The target was a P44/Msp2 family outer membrane protein from an unclassified Wolbachia.

Target sequence: MKKLLTLVVCCSLSAPSFGVDWIRDKIYISIPLDIKQSAIGYHYTDNVKVLIQPFDIGALVNLQYRYEFTNTDITPYISAGMGAIKDDEYYFLYKVSAGANLPLSERTSIFAGYSVLEVSSKYNHGIELGMNFNL

Starting nanobody, numbered sequentially along the chain: QLQLVETGGGLVKPGGSLRLSCVVSGFTVGTAVMAWVRQAPGKELEWVSSIIPVLGLTYYEDSVKGRFTISTDNAKNTLYLQMSSLKPEDTAVYYCARPRPLDPSLDYSHWGQGTQVTVSS

This is the structural model for those sequences.
């Protein structure tokens, strides 16, 4: 899991001279305050992002829609995702969230929102807060 | 060869605190789903708390929220239950367990031997 994030960052830092530029330009890293929820993001379109949260024993995949206003840089978002972890048995994960992004630079933004995660009929909810880094 | 060994129980006055420990061998607590359950005299097993360390998630039964804290120490492969503001109704044998569902369906794959907690004047 951490090795995949390290590999993506290393490839992105070295990429100016080789044919992964189009992939690198669309990949970002999402780092919330709860770093266990870190994700690799992909800018599928200007408005649609795909995020993968790897865990040691599973993963969660999210689709995020960001709405762009003409008069402000703030982009509200909604997202939904599903995944699984396997310990002694499978635990299925379902997540929904909503919030907003605020660009700080061309390569960084902050986000704040609220999420609900279901794991086998148990719920966790709370504020999600963090930063996104375009590679 | 899985083992779960609970320690840290004892007699405590109401309002007191205890920390229960569960030393795990045979699997890694940091990648497991773990739970504490308890059984008061003459009563059915009651789920207390669960933890999913890889997700950073904890769950608590309503009567212990704000008083109990579940945690892990991966270096010692140990599960903890920090209990504060103890009440006489918390008197029970406490077990650490590896649940199948996260809640108190009583479907647990592995159990410890338990540790007695007694809250009495």
């Amino acid at each position: 899991m951490k090795k995949l994030l390290t590999l993506v960052v290393c490839c992105s830092l070295s990429a100016p001279s080789f044919g992964v530029d189009w992939i690198r330009d669309k990949i970002y890293i999402s780092i919330p305050l709860d770093i266990k929820q870190s994700a690799i993001g992909y800018h599928y379109t200007d408005n649609v992002k795909v995020l993968i949260q790897p865990f040691d024993i599973g993963a969660l995949v999210n689709l995020q829609y960001r709405y762009e206003f003409t008069n402000t840089d703030i982009t509200p978002y909604i997202s939904a995702g599903m995944g699984a972890i396997k310990d002694d048995e499978y635990y299925f994960l379902y997540k929904v969230s909503a919030g907003a992004n605020l660009p700080l630079s061309e390569r960084t933004s902050i986000f704040a929102g609220y999420s609900v995660l279901e794991v086998s009929s148990k719920y966790n909810h709370g504020i999600e807060l963090g930063m996104n880094f375009n590679l | 060869q899985l083992q779960l060994v609970e320690t840290g129980g004892g007699l405590v006055k109401p309002g007191g605190s205890l920390r229960l420990s569960c030393v795990v061998s045979g699997f890694t607590v940091g990648t497991a789903v773990m739970a504490w359950v308890r059984q008061a005299p003459g009563k059915e097993l009651e789920w207390v708390s669960s933890i999913i360390p890889v997700l950073g998630l904890t769950y608590y039964e309503d009567s212990v929220k704000g008083r109990f804290t579940i945690s892990t120490d991966n270096a010692k492969n140990t599960l903890y239950l920090q209990m504060s503001s103890l009440k006489p109704e918390d008197t029970a044998v406490y077990y650490c367990a590896r649940p199948r569902p996260l809640d108190p369906s009583l479907d647990y794959s592995h159990w410890g031997q338990g540790t007695q907690v007694t809250v009495s004047s």

All structures and effects on binding were computed rather than measured, and each outcome reflects how a structure prediction model judged the interface.

Step 1 changed proline 101 to threonine in the binder's CDR3, and the result ranked better. Pro101 had only grazed target Glu89 and Tyr91, and Thr101 grazed just Tyr91, so the contacts did not explain the gain. Removing the proline ring may have let the loop settle more comfortably. This became the working design.

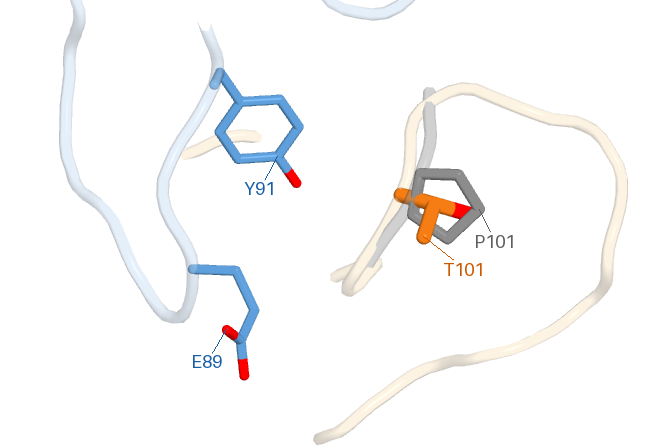
Proline 101 to threonine near target Glu89 and Tyr91, with the old side chain gray, the new one orange and target residues blue. Throughout, dashed lines are the polar contacts of just the one model drawn; the text counts only contacts that most of the models share.

Step 2, tyrosine 59 to phenylalanine in CDR2, left the ranking about the same. Tyr59 had packed against target Lys122 and Asn124 and hydrogen-bonded to the latter, while Phe59 kept only Lys122. Binder Arg100 gained a salt bridge to target Glu89. The hydroxyl seemed dispensable, but the mutation was not kept.

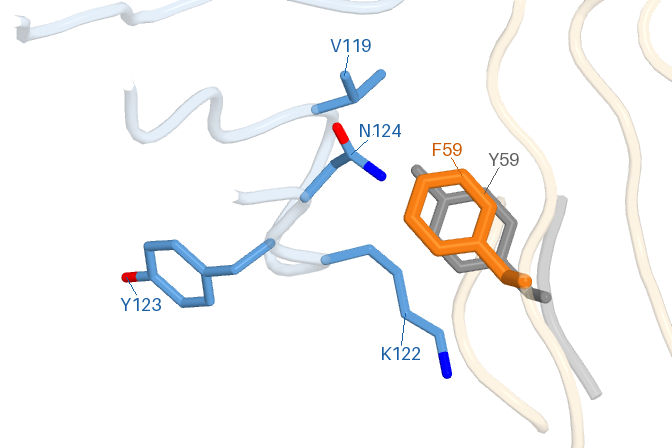
Tyrosine 59 to phenylalanine beside target Lys122 and Asn124.

In step 3, alanine 32 to arginine in CDR1 had a negative predicted effect and was dropped. Ala32 had scarcely reached target Asp87, whereas Arg32 formed salt bridges with both Asp87 and Asp88. Binder Arg98 already paired with Asp87, so a second arginine may have crowded that acidic loop.

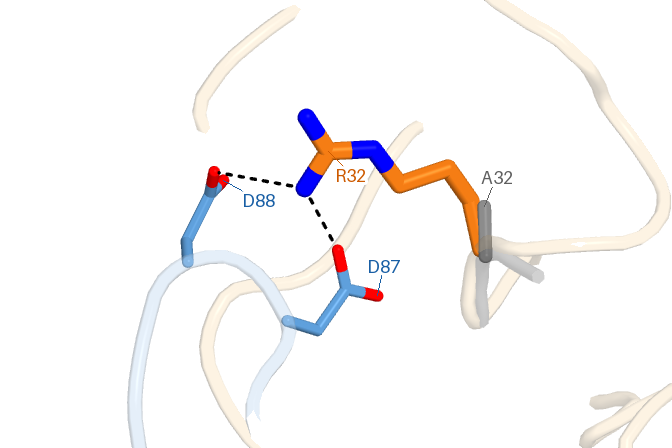
Alanine 32 to arginine near target Asp87 and Asp88.

Step 4 combined glycine 30 to serine in CDR1 with leucine 57 to valine and tyrosine 59 to phenylalanine in CDR2, and predicted affinity rose. Position 30 made no stable target contact before or after. Val57 kept the leucine's packing against target Asn124 and added Leu117. Phe59 gave up a hydrogen bond but lay against target Val119 and Tyr123 as well as Lys122 and Asn124, plausibly a snugger nonpolar fit on these strands. No single mutation could be credited, and all three entered the working design.

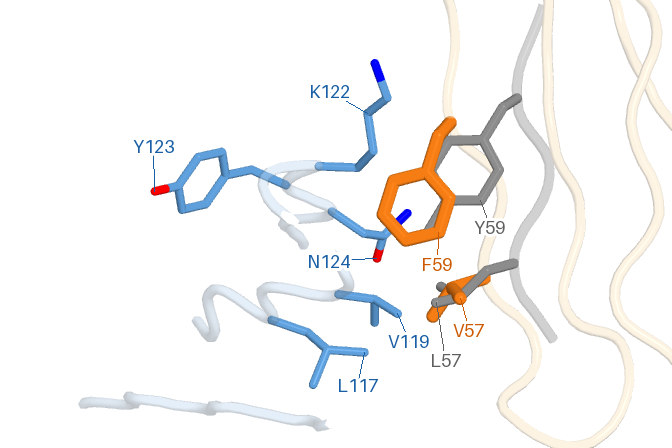
Leucine 57 to valine and tyrosine 59 to phenylalanine, with target Leu117, Val119, Lys122, Tyr123 and Asn124.

Step 5 returned phenylalanine 59 to tyrosine, with a neutral predicted effect. Of the ring's four target partners only Lys122 remained, and binder Trp47 lost its own contact with that lysine. The two rings had now tied twice, suggesting that the previous gain owed more to Ser30, Val57 or both. Phe59 stayed.

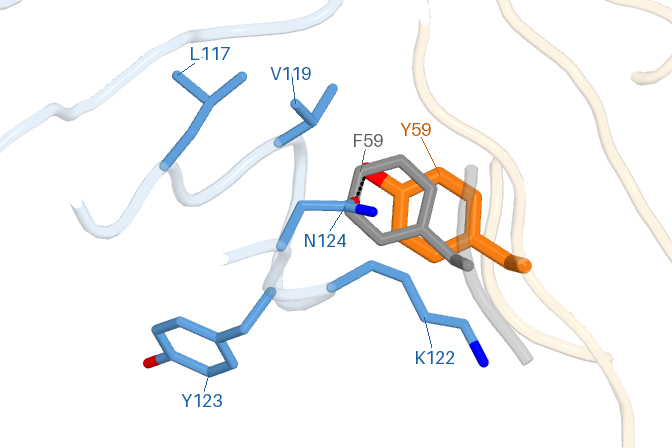
Phenylalanine 59 to tyrosine among target Val119, Lys122, Tyr123 and Asn124.

Valine 54 to isoleucine, in CDR2, ranked worse in step 6. Val54 had rested on target Ile57, and the larger residue also reached Phe55 and Asp56. Extra nonpolar bulk beside a charged aspartate may have cost more than the added packing returned. Valine was retained.

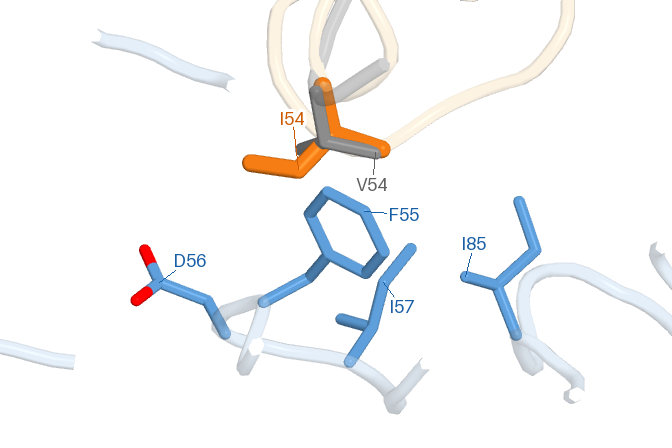
Valine 54 to isoleucine beside target Phe55, Asp56 and Ile57.

Step 7 changed proline 53 to aspartate in CDR2, and predicted affinity held about level. Asp53 preserved the backbone hydrogen bond to target Lys36 and added a salt bridge to it. That attraction may have been offset by losing proline's rigidity. The working design was unchanged.

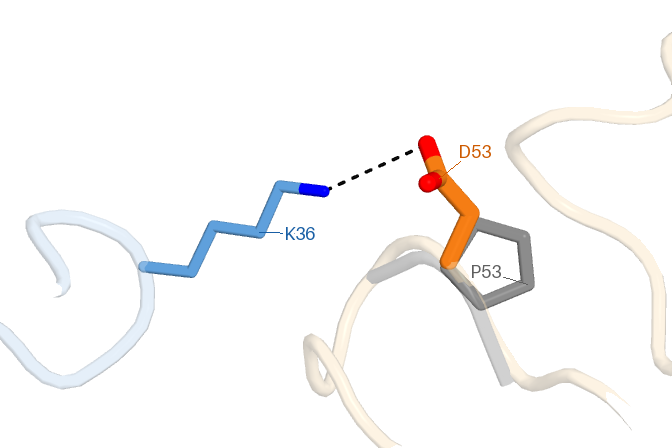
Proline 53 to aspartate next to target Lys36.

For step 8, valine 33 to isoleucine in CDR1, the predicted effect was negative. Both residues made a backbone hydrogen bond to target Asp87 and packed against Tyr91. In CDR3, however, Pro99 lost its hydrogen bond to target Tyr91, Leu102 its packing against that ring, and Arg100 its contact with target Glu89. The extra carbon seemed to displace the neighboring loop, and Val33 stayed.

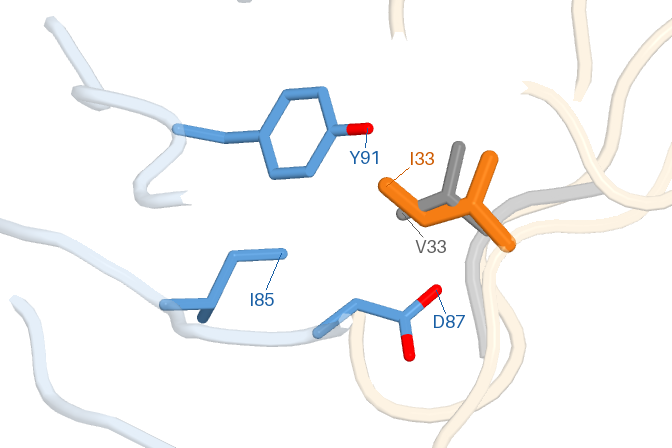
Valine 33 to isoleucine with target Ile85, Asp87 and Tyr91.

In step 9, glycine 56 to serine in CDR2 ranked about the same and was not adopted. Gly56 had brushed target Asp34 and Lys36, and Ser56 hydrogen-bonded to Asp34. The new bond perhaps only replaced one with water.

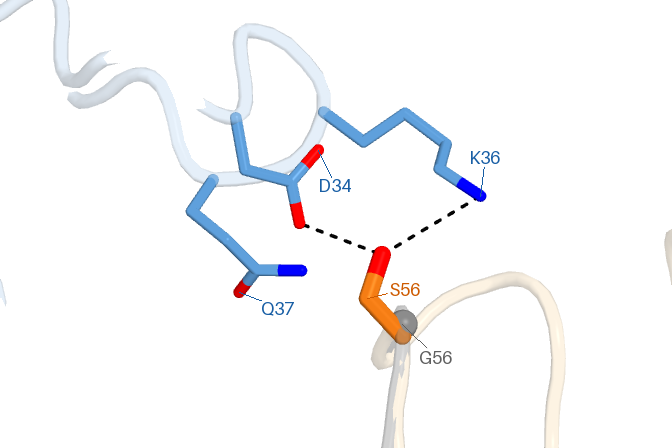
Glycine 56 to serine near target Asp34, Lys36 and Gln37.

Step 10 changed isoleucine 52 to arginine in CDR2, and predicted affinity fell sharply. Ile52 had packed against target Val119. The mutant could not be placed reliably on the target, leaving no new contacts to interpret, but a long, charged side chain probably suited this nonpolar spot poorly. It was discarded.

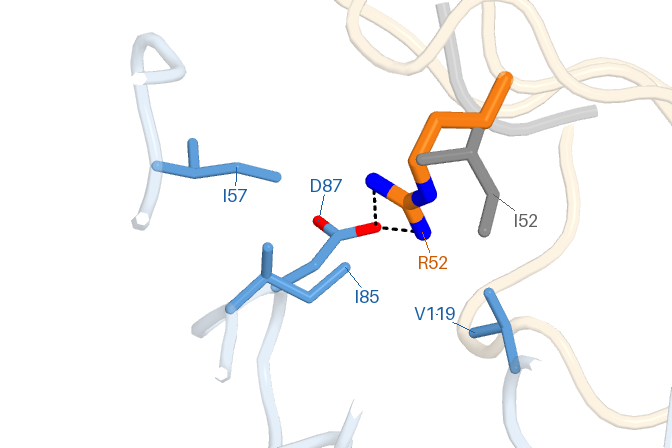
Isoleucine 52 to arginine with target Ile57, Ile85, Asp87 and Val119.

Step 11, proline 104 to tyrosine in CDR3, had a positive predicted effect. Pro104 had hardly met target Lys122, whereas Tyr104 packed against it, as aromatic rings often do along lysine's hydrocarbon stem. Binder Thr101 gained a hydrogen bond to target Ser120, binder Leu102 traded packing against Ser120 for a backbone hydrogen bond to Lys122, and binder Arg98 settled against target Asp88. Both the ring and a reseated loop may have contributed. The mutation joined the working design.

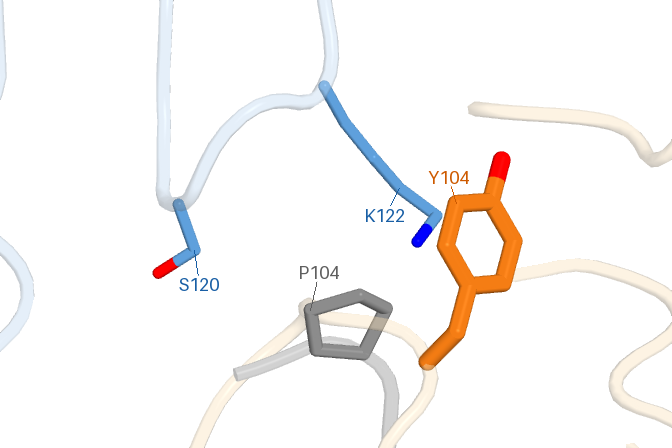
Proline 104 to tyrosine beside target Ser120 and Lys122.

Step 12 repeated proline 53 to aspartate on this new background, where it ranked worse. The salt bridge to target Lys36 formed again, but binder Thr101 lost its bond to target Ser120. The same mutation may have cost more now that there was a new CDR3 arrangement to disturb. Pro53 remained.

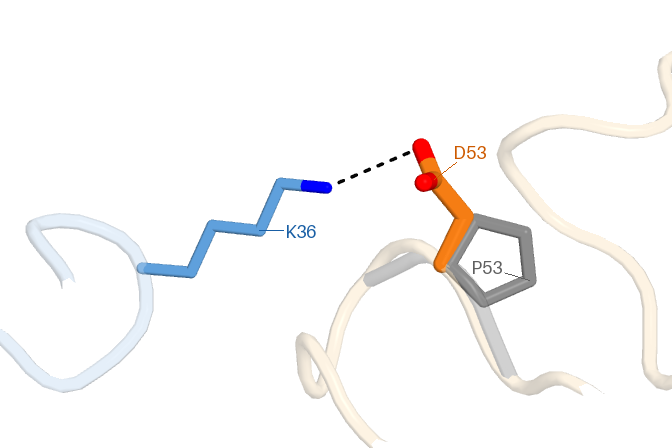
Proline 53 to aspartate with target Lys36.

With valine 54 to leucine in step 13, predicted affinity fell. Leu54 kept target Ile57 and added Asp56, while binder Thr31 lost its packing against Ile57. As with isoleucine, the site appeared to have little use for a larger side chain, and valine stayed.

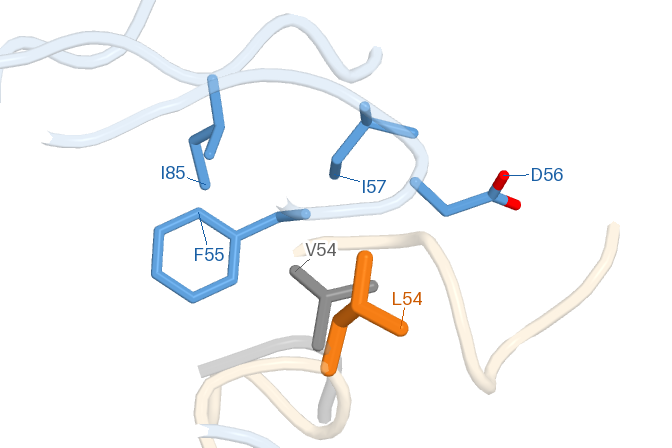
Valine 54 to leucine near target Phe55, Asp56 and Ile57.

Step 14, arginine 100 to glycine in CDR3, ranked worse and was set aside. Arg100 had lain against target Glu89 and made a backbone hydrogen bond to Tyr91, but Gly100 only skimmed them. The loop's bonds to target Ser120 and Lys122 also disappeared, although binder Arg98 gained a salt bridge to target Asp88. Glycine probably left CDR3 too loose.

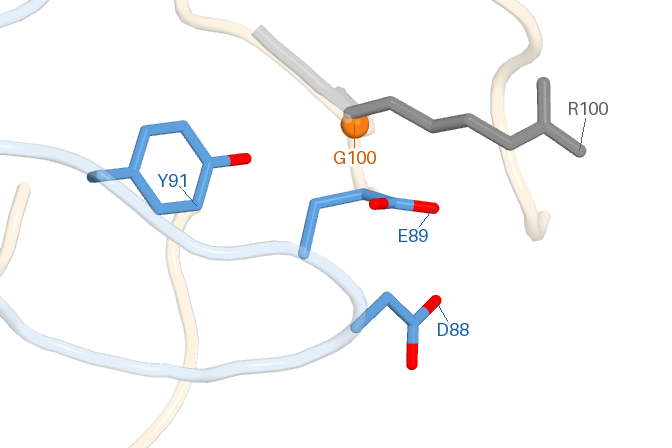
Arginine 100 to glycine with target Asp88, Glu89 and Tyr91.

Step 15 changed threonine 58 to leucine in CDR2, with no clear predicted effect. The backbone hydrogen bond to target Asn124 gave way to a glancing contact, and binder Thr101 lost its bond to target Ser120. Neither bond therefore seemed essential by itself. The working design kept Thr58.

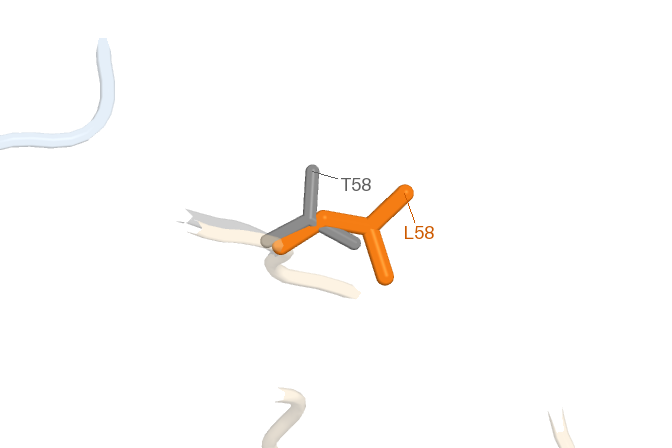
Threonine 58 to leucine, with no target residue close enough to draw.

In step 16, aspartate 103 to threonine in CDR3 had a negative predicted effect. Asp103 had only light contact with target Ser120 and Lys122, and Thr103 with Ser120 alone, yet binder Thr101 and Leu102 lost their hydrogen bonds to those residues. Aspartate, which was retained, may have helped shape the loop.

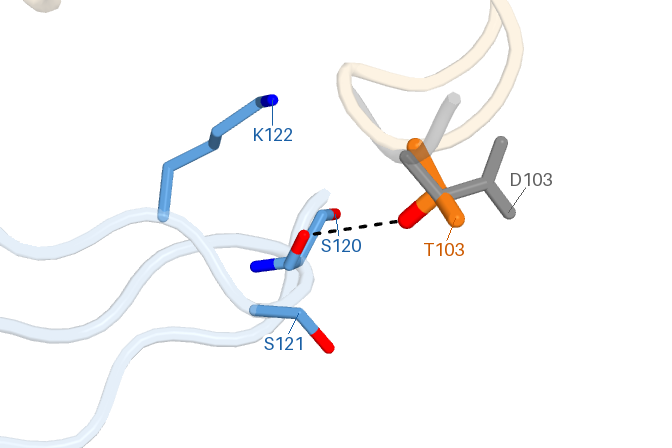
Aspartate 103 to threonine near target Ser120, Ser121 and Lys122.

Step 17 combined isoleucine 52 to valine and leucine 55 to tyrosine in CDR2 with leucine 102 to glycine in CDR3, and ranked far worse. Val52 no longer reached target Val119. Tyr55 kept target Phe55 and Leu93 and added Leu60 and Leu117, but lost Ile85 and the backbone bond to Gln37. Gly102 gave up packing against target Tyr91 and Val119, along with the bond to Lys122. Thinner hydrophobic packing was a plausible cause, though the mutations could not be judged separately. None was kept.

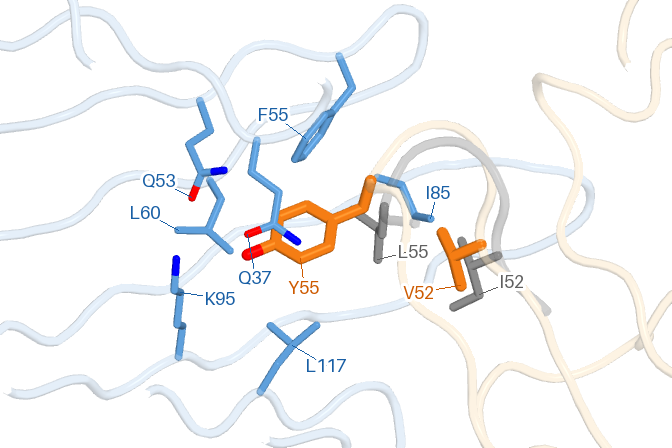
Isoleucine 52 to valine and leucine 55 to tyrosine among target Gln37, Phe55, Leu60, Ile85 and Leu117.

Step 18 changed arginine 98 to methionine in CDR3, and predicted affinity fell steeply. Arg98 had formed a salt bridge with target Asp87 and packed against Asp88, while uncharged Met98 merely brushed Asp88. Binder Thr31 also lost target Ile57, and binder Thr101 its bonds to target Tyr91 and Ser120. The charge pair appeared to anchor a wider area, and Arg98 stayed.

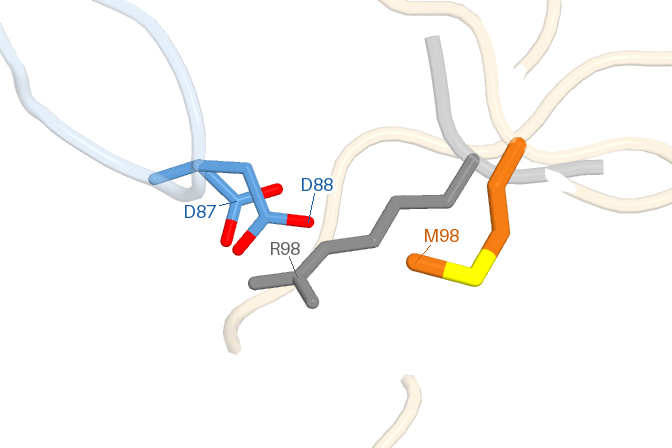
Arginine 98 to methionine beside target Asp87 and Asp88.

The best design overall carried Ser30, Val57, Phe59, Thr101 and Tyr104. It ranked far better than the starting nanobody, and its interface was predicted with moderate confidence.

Final sequence: QLQLVETGGGLVKPGGSLRLSCVVSGFTVSTAVMAWVRQAPGKELEWVSSIIPVLGVTFYEDSVKGRFTISTDNAKNTLYLQMSSLKPEDTAVYYCARPRTLDYSLDYSHWGQGTQVTVSS

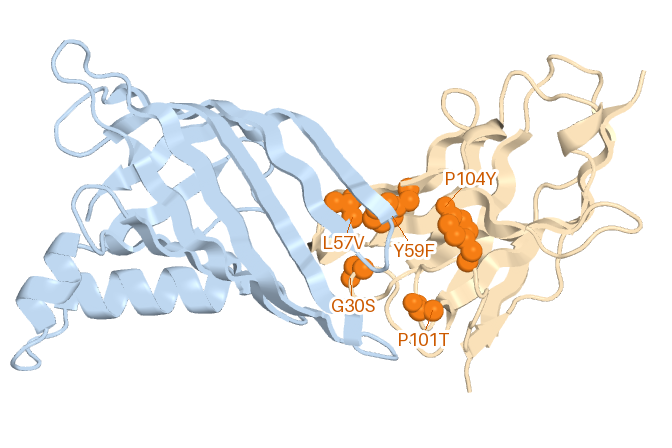
The final complex, with the target pale blue, the binder pale orange and side chains that differ from the start as orange spheres.

Against this target, the predictions favored a binder with Arg98 facing the target's acidic Asp87 and Asp88, and with closely sized aliphatic side chains on the nonpolar surface. These were Ile52 on target Val119, Val33 on target Tyr91 and Val54 on target Ile57. Binder Leu55 and Leu102 also covered that surface, though neither was tested alone. In CDR3 the predictions preferred threonine at 101 and tyrosine at 104 to proline, with the tyrosine against target Lys122 and with binder Arg100 and Asp103 left in place. Binder position 59 accepted either phenylalanine or tyrosine, 56 tolerated serine and 58 tolerated leucine.

The predictions disfavored enlarging the binder's valines at 33 and 54, placing arginine at 32 or 52, and removing the charge at 98. New salt bridges from positions 32 and 53 brought no predicted gain, so preserving the fit of the loops appeared to matter more than adding contacts.